A phenylalanine on a helix of the target, an EthD domain-containing protein, offers its aromatic ring to a nanobody binder. Around it lie hydrophobic and charged helical residues and a short stretch of strand.

Target sequence: MFKLLVSMRRKPGMSLDEFIRYYEEKHAPLARRILPPIGVYRRNYIRADDPLLASVGDGRASAASVDFDVITEAVYPTRAHAEAGIQAFFDADIMQVIRADEDEFVEAGSVKMYVVEVHQSAIP

Starting nanobody: QLQLVESGGGLVQAGGSMRLSCAASRNIINFFGGWHRQAPGKQRELVAKIGDVVANYADSVKGRFTISRDNTKNTVYLQMNSLKVEDTAVYYCAAFEVQNRRMYWGQGTQVTVSS

In silico complex, binder last:
Amino acid sequence: MFKLLVSMRRKPGMSLDEFIRYYEEKHAPLARRILPPIGVYRRNYIRADDPLLASVGDGRASAASVDFDVITEAVYPTRAHAEAGIQAFFDADIMQVIRADEDEFVEAGSVKMYVVEVHQSAIP
Amino acid sequence: QLQLVESGGGLVQAGGSMRLSCAASRNIINFFGGWHRQAPGKQRELVAKIGDVVANYADSVKGRFTISRDNTKNTVYLQMNSLKVEDTAVYYCAAFEVQNRRMYWGQGTQVTVSS
């Protein structure tokens, strides 16, 4: 298994609910249609205002502010499959389509990709 | 602030071979490498690309061209064999910064294949 993370911040002036709606209804289906097959494709939206975390510790966690509104997971069978997915962006047509759609809901320059090393505890 | 400089282009007879080099101004370990080309009056097209593990080629060059990289020298190579007149183009080195999804380009080197 090979996992990529992609972080994004929403466009200035957009609410989190509007951001989620666009990503789920427009951007995610588009990505599924034009990019090489992605195995697990999961969007994790950050609820910075959730009361559960509003008073964690001395309150600094929410004010230290997450630099993104979503962490997207893209999981592939192998590193080679993930590289093929990344290499699709060498296609100018694919890059143009993806970037044009991101301009509708993502803050310019905020998209970051990460390779992660996954460690998991056994489930009791 | 990545600079890419191509070298190795020139004139070659059809059926011949040529190796292009692309020197990067700094470490490119976190980059994917690539070569594009643009013939007169045509759109720039992908020729070959290479990540850490996987190389891919345009159908028109499969079996004739080989992309490789040497990260200790910050260099990407394109070995071109069995050259055809149709391979005549300006060849551009490309580097794709994976984390920021940013493409960098060299200035290009002319390859001319004569019959």
């Amino acid at each position: 298994m090979f996992k990529l993370l992609v972080s994004m911040r929403r466009k200035p002036g957009m609410s989190l609910d509007e951001f989620i709606r666009y990503y789920e209804e427009k951007h995610a289906p588009l990505a599924r249609r034009i990019l090489p097959p992605i195995g697990v494709y999961r969007r994790n939206y950050i609820r910075a205002d959730d009361p559960l975390l509003a008073s964690v510790g001395d309150g600094r966690a929410s004010a230290a502010s997450v630099d993104f509104d979503v962490i997207t997971e893209a999981v592939y069978p192998t590193r080679a499959h993930a590289e093929a997915g990344i290499q699709a962006f060498f296609d100018a047509d694919i890059m143009q389509v993806i970037r044009a759609d991101e301009d509708e809901f993502v803050e310019a320059g905020s998209v970051k990709m990460y390779v992660v090393e996954v460690h998991q505890s056994a489930i009791p | 602030q990545l600079q890419l400089v191509e070298s190795g282009g020139g004139l070659v007879q059809a059926g011949g071979s040529m190796r292009l080099s692309c020197a990067a101004s700094r470490n490119i370990i976190n980059f994917f490498g690539g070569w594009h080309r643009q013939a007169p009056g045509k759109q720039r097209e992908l020729v070959a690309k290479i990540g850490d593990v996987v190389a891919n080629y345009a159908d028109s060059v499969k079996g004739r061209f080989t992309i490789s990289r040497d990260n200790t020298k910050n260099t990407v190579y394109l070995q071109m064999n069995s050259l055809k007149v149709e391979d005549t183009a300006v060849y551009y080195c490309a580097a794709f910064e994976v984390q920021n999804r940013r493409m960098y380009w060299g200035q290009g080197t002319q390859v001319t294949v004569s019959s």

That ring is target Phe90. Numbering runs sequentially along each chain, without an antibody numbering scheme. All structures and binding outcomes here are computed rather than measured. Each mutant is compared with the parent sequence, the best design so far.

## Mutant 1: positions 33 and 56

The binder takes two swaps: glycine 33 to isoleucine in CDR1 and asparagine 56 to tryptophan in CDR2. Gly33 grazes target Phe90, and Asn56 hydrogen-bonds to target Gln87. Together the swaps impair predicted binding. No reliable pose emerges, and neither swap can be blamed alone.

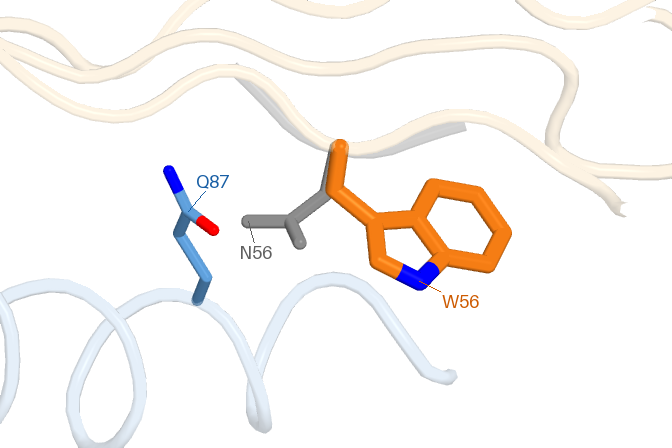
Asparagine 56 to tryptophan beside target Gln87, with the old side chain gray, the new one orange and the target blue. Dashes in these pictures mark polar contacts in a single prediction; the discussion ignores those that don't recur across predictions.

## Mutant 2: position 103

Methionine 103 to phenylalanine changes a CDR3 residue resting on target Phe90. The swap produces a predicted gain in binding and is kept. The new ring contacts both Phe89 and Phe90 of the target, probably fitting this aromatic patch better than flexible methionine.

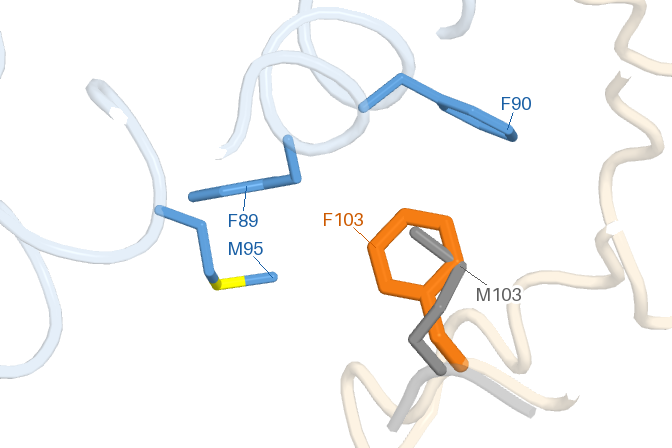
Methionine 103 to phenylalanine, with target Phe89, Phe90 and Met95.

## Mutant 3: position 101

Arginine 101 to valine alters CDR3. The arginine lies against target Phe89, Val111 and Met113 and forms a salt bridge with Glu102, while its backbone hydrogen-bonds to the like-charged target Arg99. With valine, the complex is expected to be far less stable. Its pose is uncertain, but valine is presumably too short to replace these contacts.

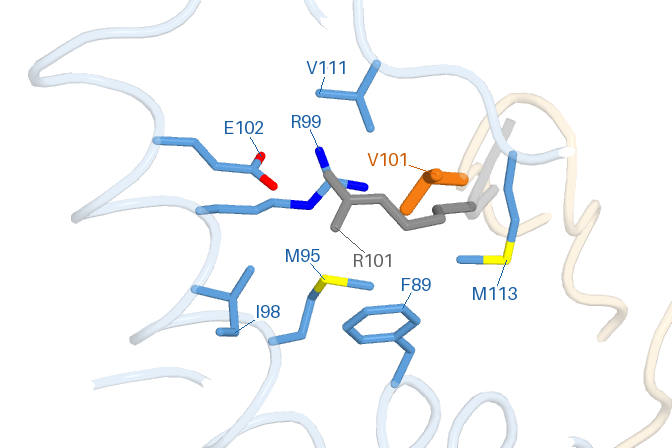
Arginine 101 to valine, with target Phe89, Arg99, Glu102, Val111 and Met113.

## Mutant 4: positions 33 and 101

Glycine 33 to phenylalanine accompanies arginine 101 to tyrosine, replacing the residues that graze target Phe90 and pair with target Glu102. With both in place, the modelled target is engaged better, and both are carried forward.

Binder Phe33 still only brushes Phe90. Binder Tyr101 contacts target Phe89, Arg99, Glu102 and Val111 and hydrogen-bonds to Glu102, plausibly keeping a polar link without repelling Arg99. Binder His36 and Ala94 gain contacts with target Phe90, and Phe103 with target Met95, while CDR2 loses contacts with target Arg79 and the Gln87 backbone. Neither swap can take sole credit.

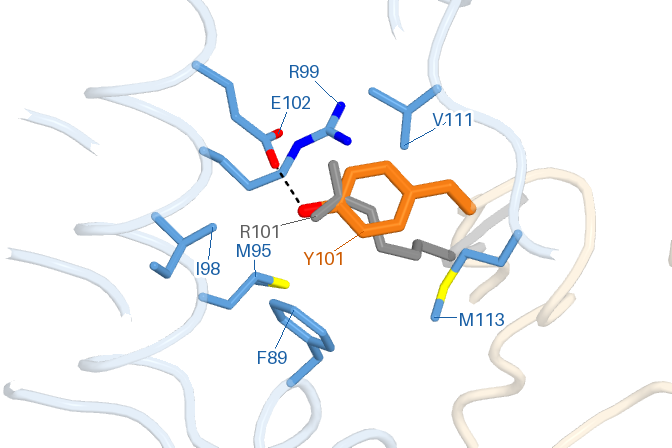
Arginine 101 to tyrosine, with target Phe89, Arg99, Glu102 and Val111.

## Mutant 5: position 100

Asparagine 100 to leucine replaces a CDR3 side chain hydrogen-bonded to target Lys112. The swap leaves predicted binding about the same and is not kept. Leucine lies against the lysine, so nonpolar contact may offset the lost bond.

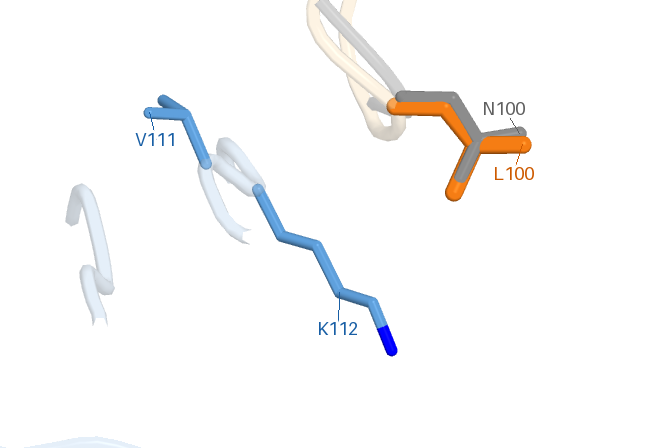
Asparagine 100 to leucine, with target Val111 and Lys112.

## Mutant 6: position 101

Tyrosine 101 to tryptophan enlarges the binder ring among target Phe89, Arg99, Glu102 and Val111. It produces a large loss in predicted binding. Tryptophan still hydrogen-bonds to Glu102 and reaches target Met113, but no longer packs against Arg99 or Glu102. Its shape may fit poorly, although the contacts hardly explain so large a loss.

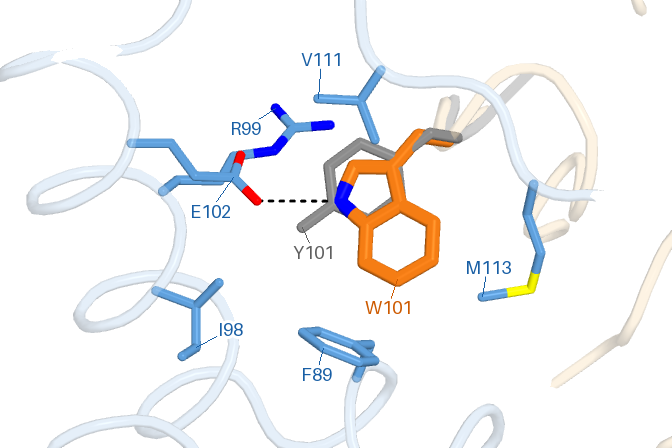
Tyrosine 101 to tryptophan, with target Phe89, Glu102, Val111 and Met113.

## Mutant 7: position 103

Phenylalanine 103 to proline removes the binder ring from target Phe89, Phe90 and Met95. The resulting complex is predicted to be much less stable. Proline touches target Arg99 instead, probably leaving the hydrophobic patch less covered, and it may also distort CDR3.

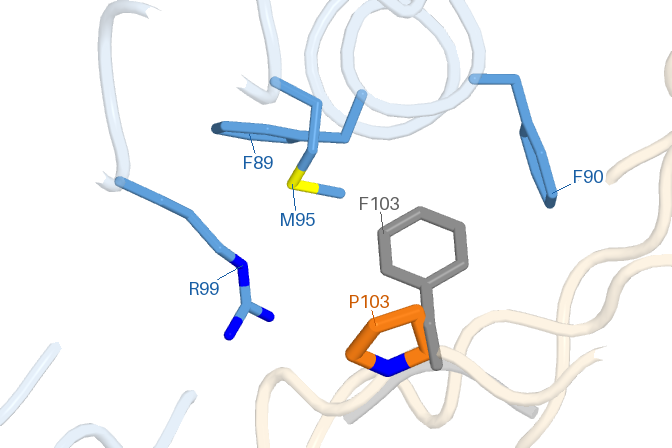
Phenylalanine 103 to proline, with target Phe89, Phe90, Met95 and Arg99.

## Mutant 8: position 49

Lysine 49 to tyrosine changes a CDR2 residue lying against target Gln87 and Phe90. With tyrosine in place, the target is predicted to be engaged better, and the swap joins the parent sequence. Tyrosine keeps both contacts, adds target Glu83 and hydrogen-bonds to its backbone, while neighboring contacts shift. A ring with a polar tip seems well suited to this helix face.

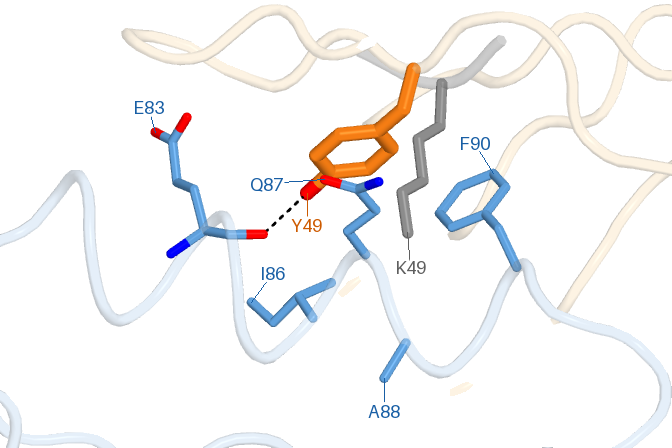
Lysine 49 to tyrosine, with target Glu83, Gln87 and Phe90.

## Mutant 9: position 52

Aspartate 52 to histidine changes a CDR2 residue whose backbone hydrogen-bonds to target Glu83, with their negative charges close together. The swap does not appreciably alter computed binding and is set aside. The backbone bond persists, suggesting that it matters more than the repulsion.

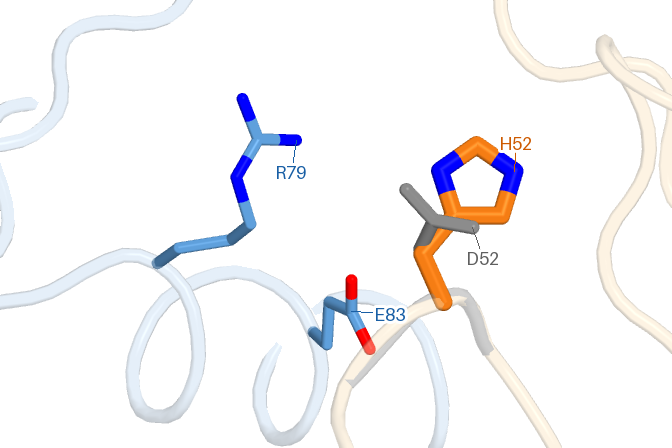
Aspartate 52 to histidine, with target Arg79 and Glu83.

## Mutant 10: position 34

Glycine 34 to methionine adds a side chain where CDR1 just reaches target Phe90. This produces a large predicted loss in binding. The binder cannot be placed reliably, and one possibility is that the position has no room for methionine.

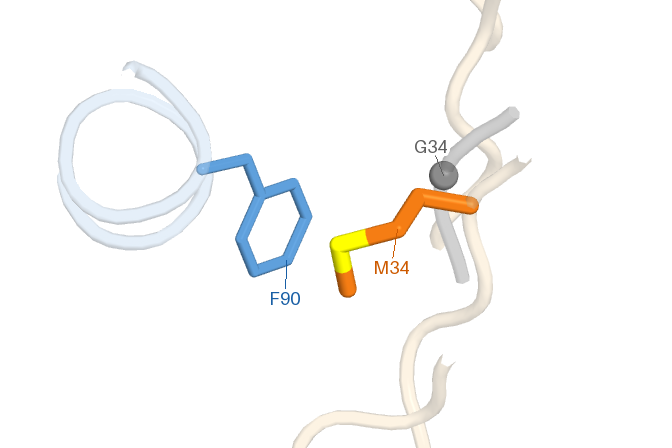
Glycine 34 to methionine, with target Phe90.

## Mutant 11: position 101

Tyrosine 101 to aspartate replaces a binder ring that now contacts target Phe89, Met95 and Val111 and hydrogen-bonds to Glu102. The complex is expected to be far less stable. No dependable pose results, but aspartate would likely forfeit the ring's packing and repel Glu102.

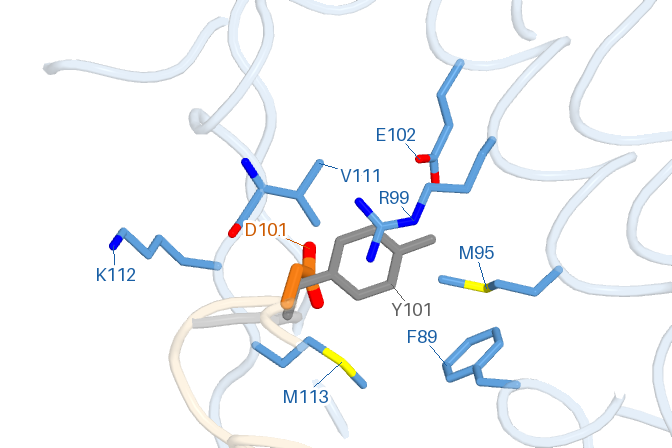
Tyrosine 101 to aspartate, laid onto the parent's pose, with target Phe89, Met95, Glu102 and Val111.

## Mutant 12: positions 54 and 94

Valine 54 to phenylalanine in CDR2 comes with alanine 94 to phenylalanine in CDR3. The valine contacts target Ala80 and Glu83, and the alanine target Phe90. With both swaps, modelled engagement is far worse than with the parent sequence. Binder Phe54 only skims target Gln87, Phe94 meets target Phe90, and binder Tyr49 loses its bond to the Glu83 backbone. Added bulk at either position may displace the binder.

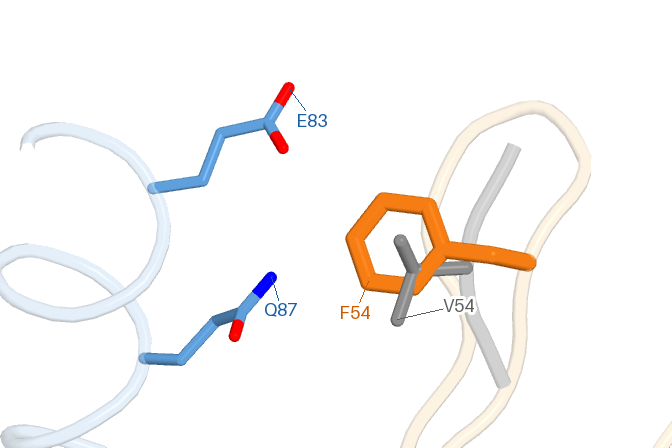
Valine 54 to phenylalanine, with the old binder laid onto the new pose beside target Glu83 and Gln87.

## Mutant 13: position 96

Phenylalanine 96 to methionine alters a CDR3 residue nestled among target Ile86, Phe89, Phe90 and Met113. The swap severely impairs predicted binding. Methionine keeps the helix contacts but misses Met113, as binder Val98 now does too. The ring probably helps bridge helix and strand.

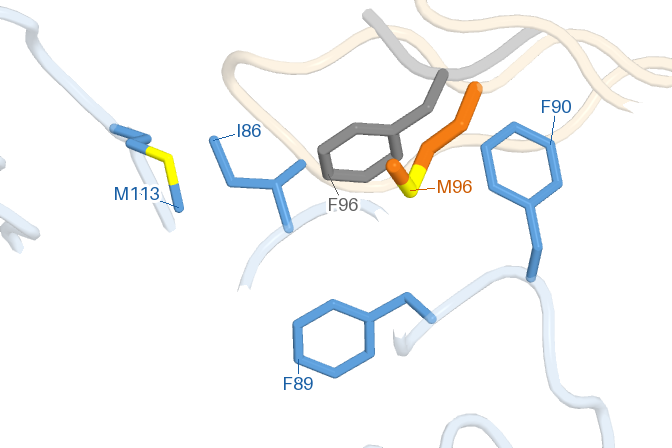
Phenylalanine 96 to methionine, with target Ile86, Phe89, Phe90 and Met113.

## Mutant 14: position 54

Valine 54 to isoleucine lengthens the binder side chain on target Ala80 and Glu83. It produces essentially no net change in predicted binding and is not kept. Isoleucine preserves these contacts and the backbone bond to Glu83, and also reaches target Ala84, apparently to little benefit.

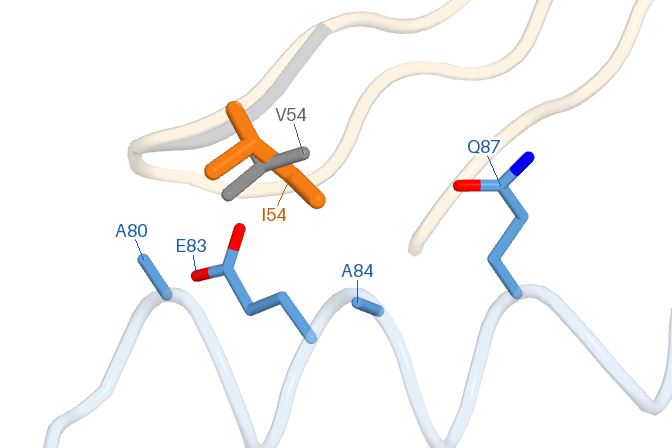
Valine 54 to isoleucine, with target Ala80, Glu83 and Ala84.

## Mutant 15: position 98

Valine 98 to isoleucine enlarges a CDR3 residue touching target Met113. The complex is predicted to be about as stable as before, so valine stays. Isoleucine contacts target Ile86 instead, seemingly an even hydrophobic trade.

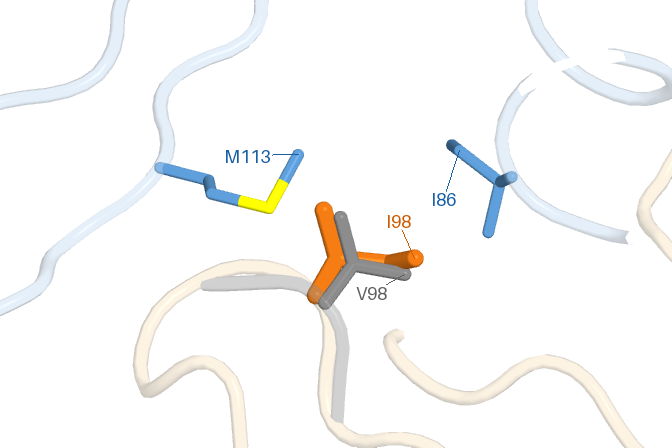
Valine 98 to isoleucine, with target Ile86 and Met113.

## Mutant 16: position 54

Valine 54 to leucine moves the side chain's branch point outward beside target Ala80 and Glu83. The modelled target is engaged about as well as by the parent sequence, which stands. Leucine holds on to Glu83 and exchanges Ala80 for target Ala84, suggesting tolerance for modest aliphatic changes.

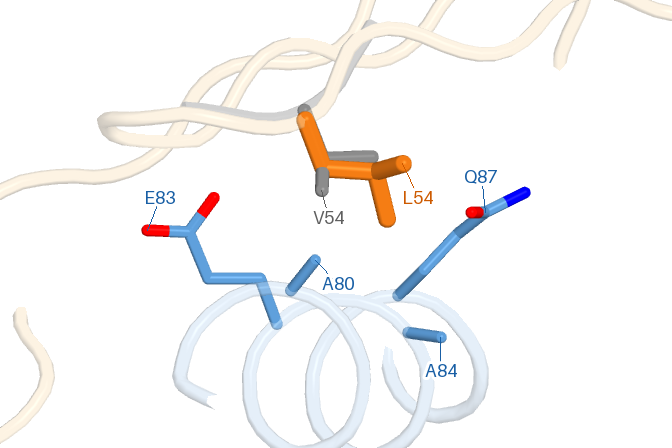
Valine 54 to leucine, with target Ala80, Glu83 and Ala84.

## Mutant 17: position 34

Glycine 34 to asparagine puts a polar side chain where the binder lightly brushes target Phe90. The swap sharply impairs predicted binding and yields no trustworthy pose. Since methionine also fares badly, the position may need glycine's small size or backbone freedom.

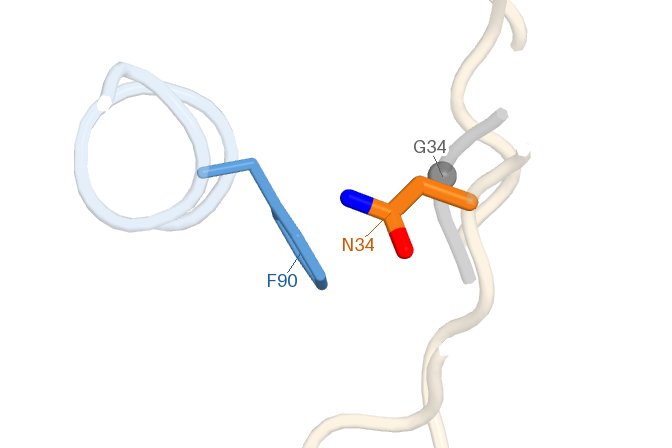
Glycine 34 to asparagine, with target Phe90.

## What the target favors

The best design is mutant 8, with far better predicted binding than the start and a confidently modelled interface. It carries glycine 33 to phenylalanine, lysine 49 to tyrosine, arginine 101 to tyrosine and methionine 103 to phenylalanine.

Final sequence: QLQLVESGGGLVQAGGSMRLSCAASRNIINFFFGWHRQAPGKQRELVAYIGDVVANYADSVKGRFTISRDNTKNTVYLQMNSLKVEDTAVYYCAAFEVQNYRFYWGQGTQVTVSS

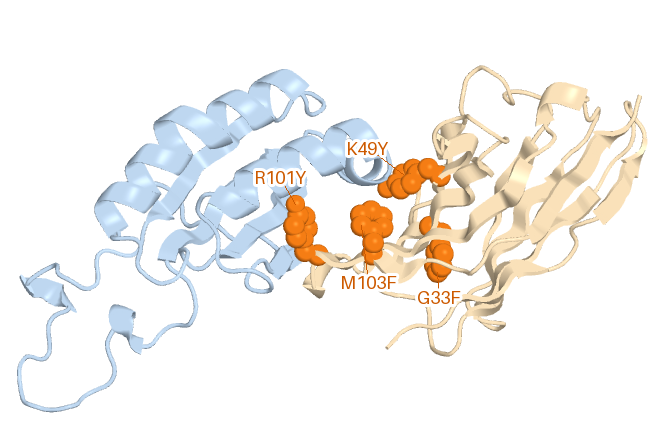
The final complex, with the target pale blue, the binder pale orange and side chains that differ from the start as orange spheres.

The predictions favor aromatic cover for the hydrophobic patch around target Phe89 and Phe90, supplied by binder Phe32, Phe96 and Phe103. At its edges they favor rings that also hydrogen-bond: binder Tyr49 to the backbone of target Glu83, and binder Tyr101 to target Glu102. Binder Phe33 belongs to this combination, though its own contribution is unknown. Backbone bonds from CDR2 to target Glu83, and from binder Gln99 to target Met113, flank the patch.

The modest swaps tried at binder positions 52, 54, 98 and 100 make little predicted difference. The predictions argue against a side chain at 34, paired phenylalanines at 54 and 94, loss of the ring at 96 or 103, and a small, acidic or oversized residue at 101.